Fitting a minibinder to an RrF2 family regulator

An isoleucine in a glycine-rich loop is the landmark of this site on the target, an RrF2 family transcriptional regulator from Hyphomicrobiales. The binder is a helical protein of 78 residues.

The target sequence is: MIDLRYPTALQIVLSLAVARESGQRCTSGELAEGLGANPVLVRKLLVPLVQRGIVASSIGKNGGVWLARPADEVTLLEVYQASVDDRRLFTVRPNVPPRCVVSRNIDWFVDGLTREAEAQLASLLAGKTIAQALQEMRARDSS

The starting binder is: GIDEFEDQLRAILERVARGNPANAIYMTLIANDDSKTDAEVEAEFEEIAATIAGQGELQELARQFLEVLRELRRARRQ

A model of the two together, with the target as the first chain:
């Protein structure tokens, strides 16, 4: 199954970074309309982004949804971590009977592999900010 | 007026946040979205109620929030 949670969360944060440049604030409904996405999904993705201090929200005339920190201070990794919550990159099958060298050791081996893969992904995503991603998109768009 | 209803919603959200910060954020996001019908807002609060079942004070706060939100939405349509 294709998991669109991170790409959608990333697009939300990029859209808010653009809005921040002109002092604009959005609602979750406006974000959903622009994404062509279900507003309930967008709100569910916004919750952990708010909890982790990437996005802020408040009610009222001057409220809405906005990027909580400058776009050059928010890494792609932070957005990823918010969108995946507690999920691991790989998991093992539960209740495998311990019958052979493989079945007795697969949990240990996959856990090690998963930790290594997650560390490399984190290194990749930590190396780029929302501002840099937006700059790359603008450079491509103008060529 | 609108300002008083917004102040009431903020006060309720502060109390909800003490017990369930995620739902307080979610309720804030709903309150800022004027594009939904009253029925759609009520349906979304049914989902919220499911996440706080058995937490009587939080359920009452969510009901109070919905009541004030209805008043705010009616005031905004004037």
């Amino acid at each position: 199954m294709i998991d669109l949670r991170y790409p959608t969360a990333l697009q939300i944060v990029l859209s808010l970074a653009v809005a921040r440049e002109s002092g604009q604030r959005c609602t979750s409904g406006e974000l959903a309309e622009g994404l062509g996405a279900n507003p309930v999904l967008v709100r569910k993705l916004l919750v952990p982004l708010v909890q982790r201090g990437i996005v802020a929200s408040s009610i009222g005339k001057n409220g809405g949804v906005w990027l909580a920190r400058p776009a050059d201070e928010v890494t792609l990794l932070e957005v990823y971590q918010a969108s995946v919550d507690d999920r691991r990159l790989f998991t093992v099958r539960p209740n495998v009977p311990p019958r052979c060298v493989v079945s007795r050791n697969i949990d240990w081996f996959v856990d090690g592999l998963t930790r290594e893969a997650e560390a490399q992904l984190a290194s990749l995503l930590a190396g780029k900010t929302i501002a840099q991603a937006l700059q790359e998109m603008r450079a491509r768009d103008s060529s | 007026g609108i300002d008083e209803f917004e102040d009431q919603l903020r006060a309720i959200l502060e109390r909800v946040a003490r017990g369930n910060p995620a739902n307080a954020i979610y309720m804030t996001l709903i309150a800022n979205d004027d594009s939904k019908t009253d029925a759609e807002v009520e349906a979304e609060f049914e989902e919220i109620a499911a996440t706080i079942a058995g937490q009587g004070e939080l359920q009452e706060l969510a009901r109070q929030f919905l009541e004030v939100l209805r008043e705010l939405r009616r005031a905004r349509r004037q």

That isoleucine is target Ile59. Nearby, a target helix presents hydrophobic Leu46, Val47 and Val50 beside positively charged Arg43 and Lys44, and the binder's second helix touches both loop and helix. All structures and outcomes here are computed, and none has been checked by experiment. Residues belong to the binder unless marked as the target's. Each variant is built on and compared with the best design so far, and its substitutions are kept only if it improves on that design.

The first variant combines A22G, I30L and N32Y. Ala22 grazes target Val47 and Gln51, Ile30 rests on target Arg43, and Asn32 hydrogen-bonds to the backbone of target Ser58. The prediction is a probable large impairment. Tyr32 bonds instead to the backbone of target Gly60 and Lys61, while the other positions keep their partners. The bulky ring may suit the loop poorly, but its effect is not isolated.

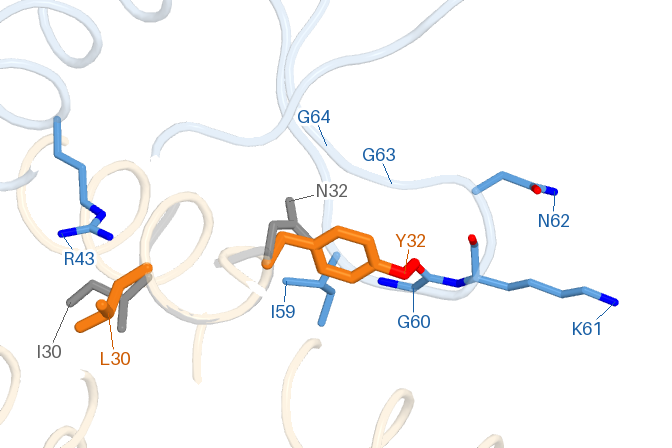
N32Y and I30L near target Arg43 and the Ile59 to Gly64 loop, with old side chains gray, new ones orange and target residues blue. Each close-up shows one of several predicted models, with close polar atoms joined by dashes; some don't hold up in repeat predictions, and the text doesn't count them.

Next come E6Q, I25L and L29Q. Glu6 touches target Gly60, Ile25 lies against target Val47, Val50 and Gln51, and Leu29 meets target Arg43 and Leu46 while its backbone bonds to target Ser28. With these in place, the binder is predicted to fall far short of the best design so far. No reliable bound arrangement emerges. A polar amide at position 29 is one possible cause.

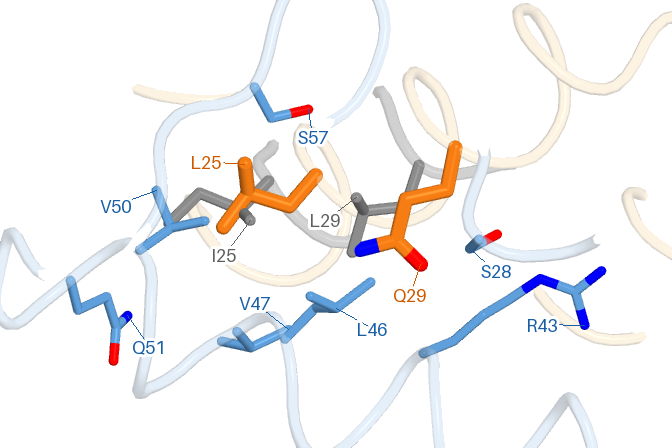
L29Q and I25L with target Arg43, Leu46, Val47 and Val50.

I25V, Y26R and A31Q alter Ile25 on the target's valines, Tyr26 against target Arg43, Lys44 and Val47, and Ala31 at the edge of target Ile59. The expected result is a worse binder. Val25 loses target Gln51 and Leu9 loses target Ile59, although Gln31 bonds to the backbone of target Gly60. Arg26 brings positive charge close to target Lys44, so repulsion may contribute.

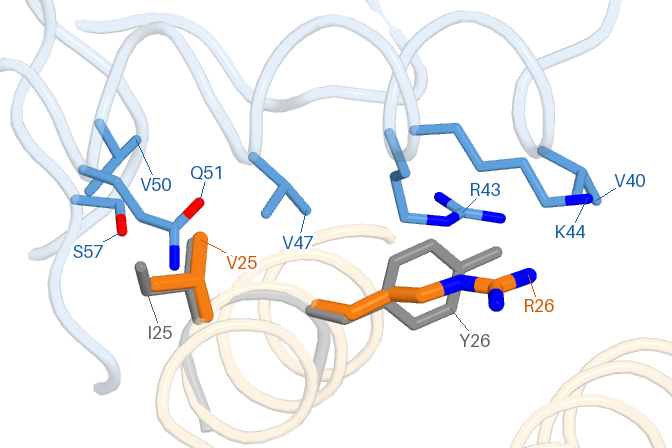
Y26R and I25V with target Lys44, Val47, Val50 and Gln51.

E6R reverses the charge of the glutamate beside target Gly60. The computation points to a probable impairment. Arg6 spreads over target Ile59, Gly60 and Lys61, but approaching a lysine with another positive group may cost more than the added contact returns.

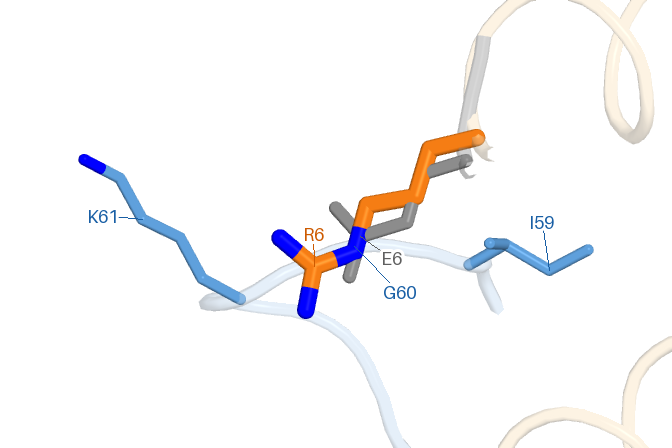
E6R beside target Ile59, Gly60 and Lys61.

I25K replaces the isoleucine covering target Val47, Val50 and Gln51. In the model, the binder appears to underperform the best design so far by a wide margin. Lys25 touches the same residues, so having the same neighbours is not enough. A flexible, charged chain is probably a poor cover for valines.

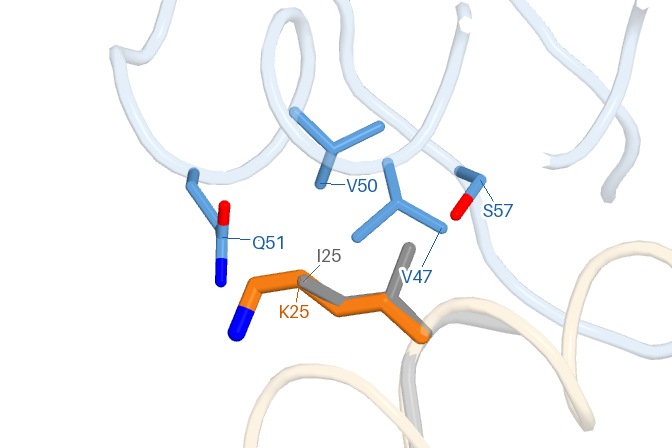
I25K with target Val47, Val50 and Gln51.

A22L enlarges the alanine that just reaches target Val47 and Gln51. The prediction is a worse binder. Leu22 sits against both, and Asn32 gains a bond to the backbone of target Gly64. These gains do not explain the decline; perhaps the extra bulk disturbs how the helix settles.

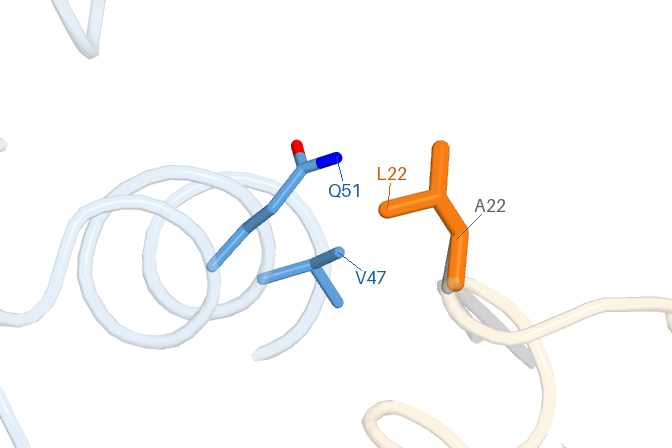
A22L beside target Val47 and Gln51.

A22F, N32D and E44F change that alanine, the asparagine bonded to target Ser58, and Glu44, which touches target Val40 and forms a salt bridge with target Arg43. A large impairment is the probable result, as modelled. Phe22 meets target Val47 and Gln51, and Asp32 bonds to target Ser28. Target Arg43 loses the Glu44 bridge and its contact with Ile30, which plausibly accounts for part of the cost.

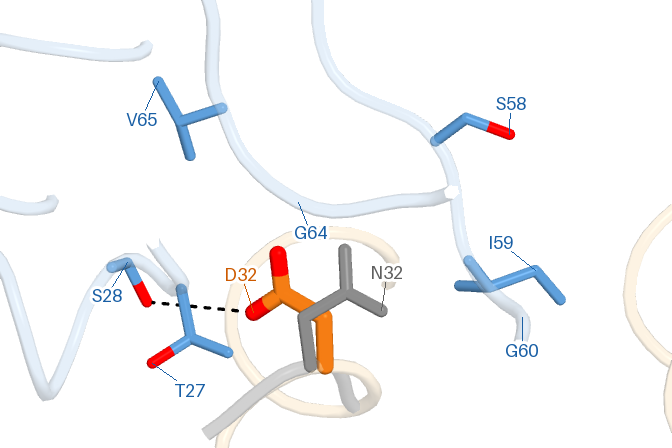
N32D with target Thr27, Ser28, Ser58 and Gly64.

L29R exchanges the leucine lying on target Arg43 and Leu46. With it in place, the binder is expected to trail the best design so far badly. The model cannot place it on the target with any certainty. A long cation probably suits neither the target's leucine nor its arginine.

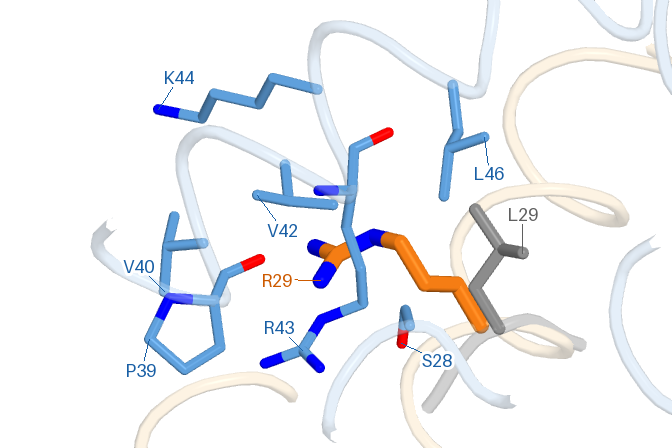
L29R, laid onto the earlier design's pose, near target Ser28, Arg43 and Leu46.

N32Q lengthens the amide that bonds to target Ser58 and touches target Ile59 and Gly64. Predicted binding is essentially unchanged. Gln32 bonds to the backbone of target Ser28, Ser58 and Gly64, while Ile30 leaves target Arg43. Gains and losses may cancel, and Asn32 stays.

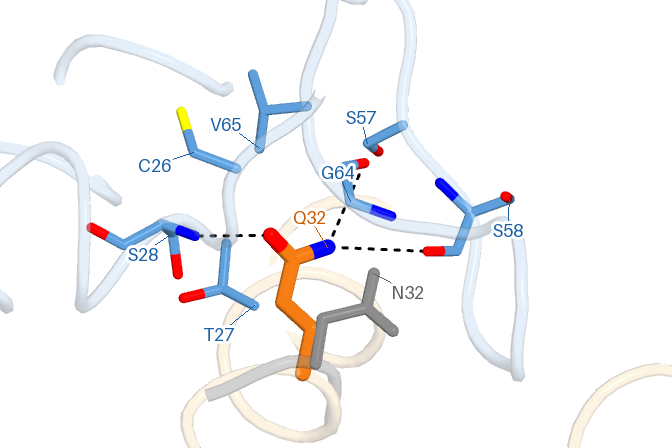
N32Q among target Thr27, Ser28, Ser58 and Gly64.

A22R, L29T and N32Q replace the alanine near target Gln51, the leucine on target Arg43 and Leu46, and the asparagine at target Ser58. The computed outcome is a probable impairment. Arg22 bonds to target Gln51 and forms a salt bridge with target Asp85, Thr29 keeps leucine's partners, and Gln32 bonds to target Ser28, Ser57 and Gly64. Since N32Q alone is neutral, suspicion falls on the larger residue at 22 or the smaller, more polar one at 29.

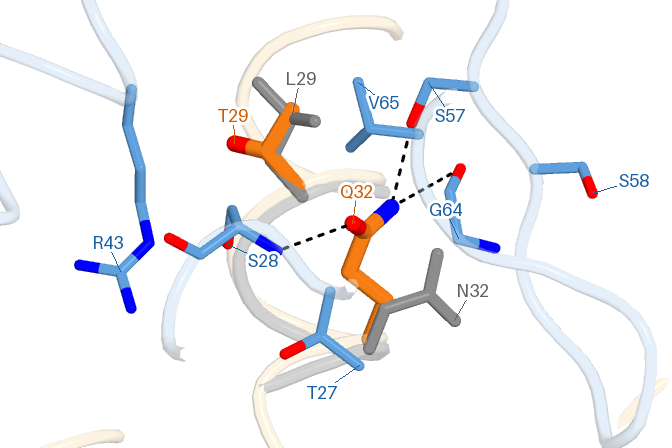
N32Q and L29T with target Ser28, Arg43, Ser57 and Gly64.

N23L changes an asparagine in the second helix that has no lasting contact with the target. With it in place, the binder is predicted to outbind the best design so far, and Leu23 is carried forward. The leucine makes no consistent contact either, so the interface offers no explanation. Leucine favors helices more than asparagine does and may steady this one.

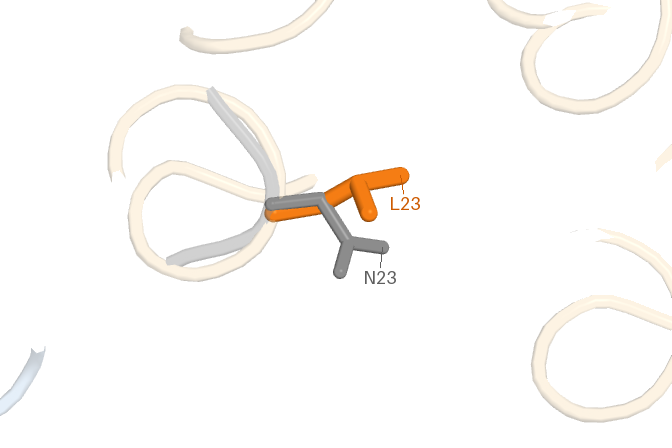
N23L, with no target residue close enough to be drawn.

On this new background, L29I reshapes the leucine that meets target Arg43 and Leu46 and bonds through its backbone to target Ser28. The model gives a worse binder. Ile29 keeps the packing but loses the bond. Asp33 picks up target Ser28, while Ile30 leaves target Arg43 and Lys36 leaves target Pro39. Branching nearer the backbone may shift the local fit.

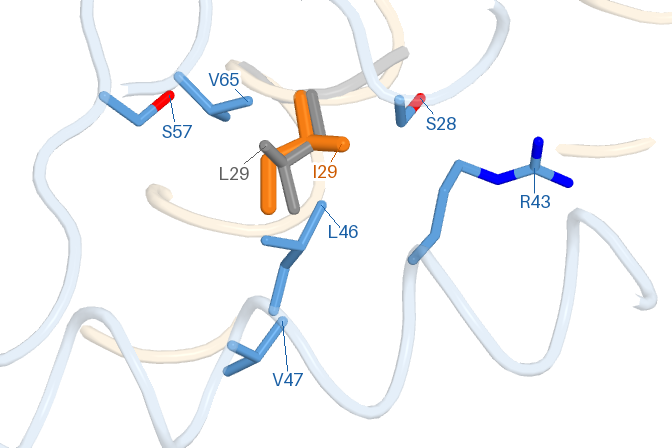
L29I with target Ser28, Arg43 and Leu46.

I25M swaps the isoleucine on target Val47, Val50 and Gln51 for another hydrophobic residue. A severe impairment is predicted. Met25 keeps the same neighbours, which suggests that this patch needs isoleucine's compact, branched shape as well as its hydrophobicity.

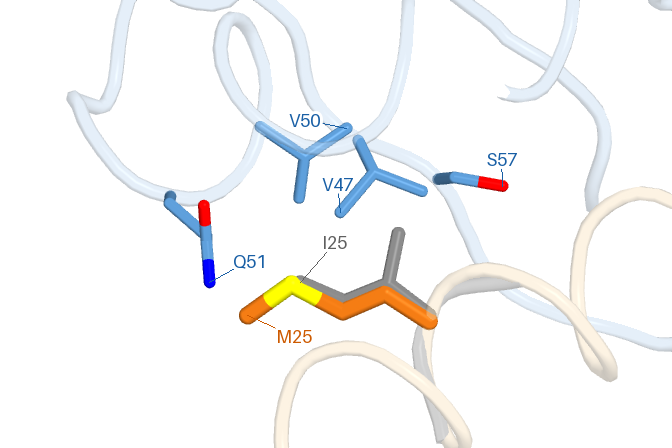
I25M against target Val47, Val50 and Gln51.

L13I alters a leucine in the first helix that leans on target Ile59. As modelled, the binder appears to match the best design so far, so Leu13 stays. Ile13 only brushes target Ile59, Asn32 trades target Gly64 for target Thr27 and Ile59, and Glu6 leaves target Gly60. The contacts around the loop seem able to absorb a small rearrangement.

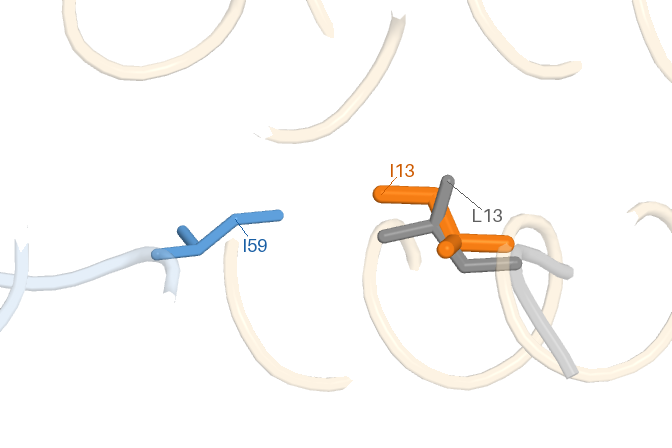
L13I beside target Ile59.

E6H, A22Y and I25M act on Glu6 at target Gly60, Ala22 near target Val47 and Gln51, and Ile25 on the target's valines. The expected result is a much worse binder. His6 and Met25 keep their partners, and Tyr22 rests on target Val47. I25M is very costly alone and could be enough to explain this.

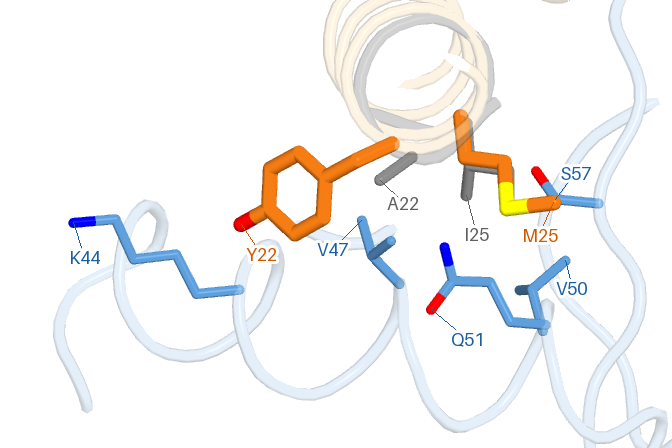
I25M and A22Y with target Val47, Val50 and Gln51.

L13F, A22P and R76L replace Leu13 on target Ile59, Ala22 near target Val47 and Gln51, and Arg76, which skims target Gly60 from the fourth helix. The prediction is a probable major impairment. Phe13 hardly reaches target Ile59, though Phe65 now does. Pro22 meets target Gln51, and Leu76 has no regular partner. Proline lacks a backbone NH and may distort the helix, but the substitutions cannot be separated.

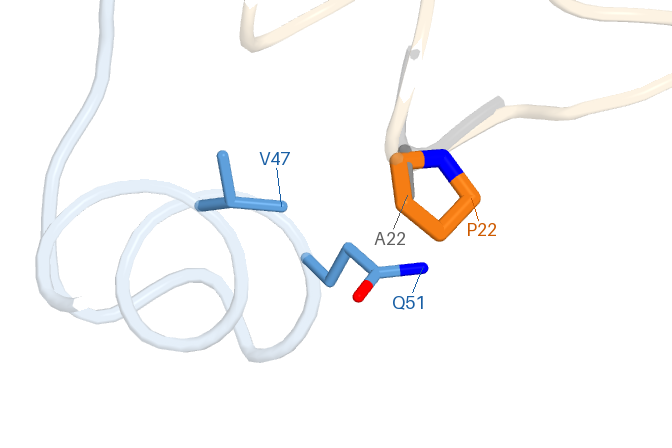
A22P beside target Val47 and Gln51.

A22V adds a branch to the alanine bordering target Val47 and Gln51. With it in place, the binder is computed to fall far below the best design so far. Val22 presses on target Val47. As with leucine, closer contact brings no benefit, which suggests there is little spare room here.

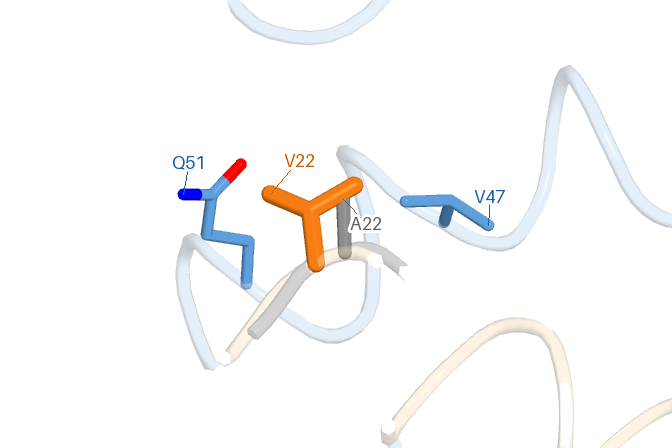
A22V beside target Val47 and Gln51.

Y26L, L29I and K36A change Tyr26, now on target Arg43 and Val47, Leu29 at target Ser28, Arg43 and Leu46, and Lys36, a loop residue touching target Pro39. The prediction is a better binder, and all three are carried forward. Leu26 and Ile29 keep their packing partners, while the backbone bond at 29 and the contact at 36 disappear. Asp33 bonds to target Ser28, and Glu6 and Ala31 settle on target Ile59 as Arg10 stops packing there. Since L29I alone is unfavorable, the gain presumably depends on Y26L, K36A or their interplay with it.

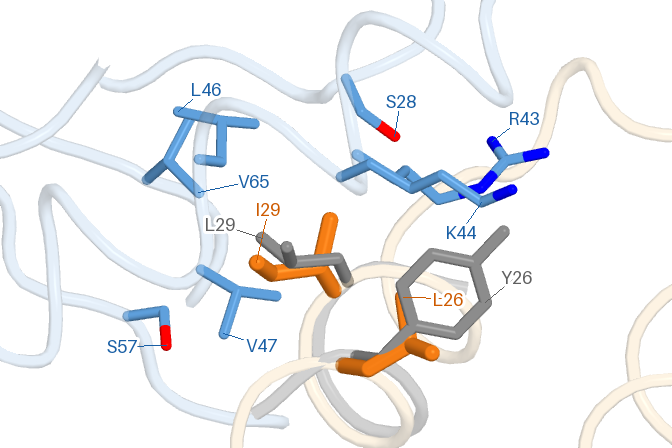
L29I and Y26L with target Ser28, Arg43, Leu46 and Val47.

E6G, R10L and F65H all concern the target loop: Glu6 touches target Ile59 and Gly60, Arg10 bonds to the backbone of target Ile59, and Phe65 lies against that residue. The model indicates a probable impairment. Leu10 offers packing in place of the hydrogen bond, Gly6 retains only slight contact, and His65 and Ala31 lose hold. A thinner covering of target Ile59 is a likely reason, and glycine may also loosen the first helix.

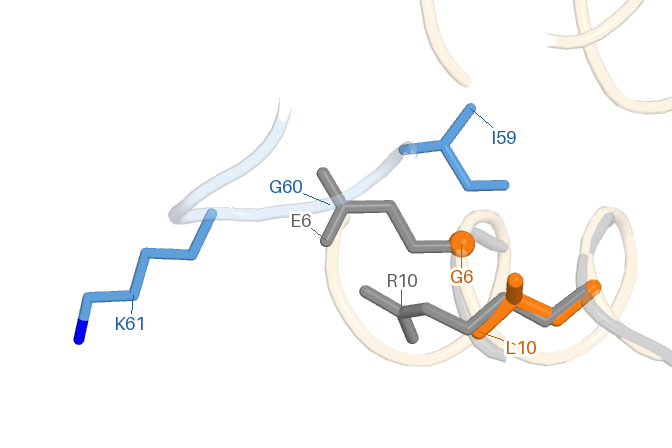
E6G and R10L beside target Ile59, Gly60 and Lys61.

The best design overall carries N23L, Y26L, L29I and K36A. It is predicted to bind far better than the start, and its interface is modelled with confidence.

Its sequence is: GIDEFEDQLRAILERVARGNPALAILMTIIANDDSATDAEVEAEFEEIAATIAGQGELQELARQFLEVLRELRRARRQ

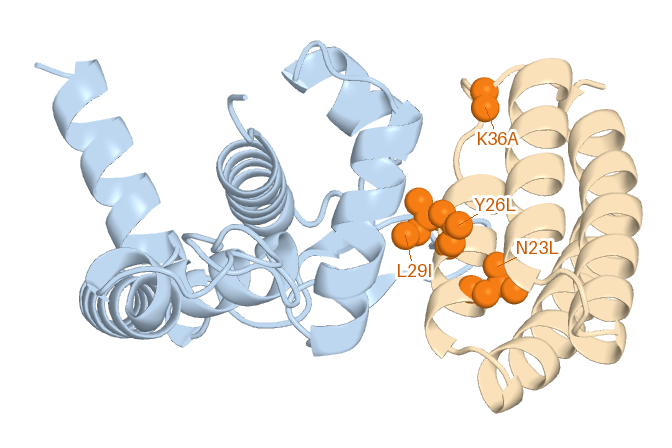
The whole final complex, with the target pale blue, the binder pale orange and side chains that differ from the start as orange spheres.

The predictions favor an aliphatic face on the binder's second helix. Ile25 covers target Val47, Val50 and Gln51, where neither lysine nor methionine can stand in. Leu26 and Ile29 lie along target Arg43 and reach target Val47 and Leu46 respectively, although Ile29 is favored only in company with Leu26 and Ala36. Position 22 does best as alanine, and leucine at 23 helps without a lasting target contact.

Around that face, the favored design sets acids against the target's positive charges, with Asp33 and Glu44 at target Arg43 and Glu47 at target Lys44. It surrounds target Ile59 with Glu6, Leu9, Leu13, Thr28, Ala31 and Phe65, and bonds to the target loop's backbone through Arg10 and an amide at 32. The predictions argue against positive charge at 6, 25 or 29, and possibly at 26, against extra bulk at 22, and against stripping away the contacts around target Ile59.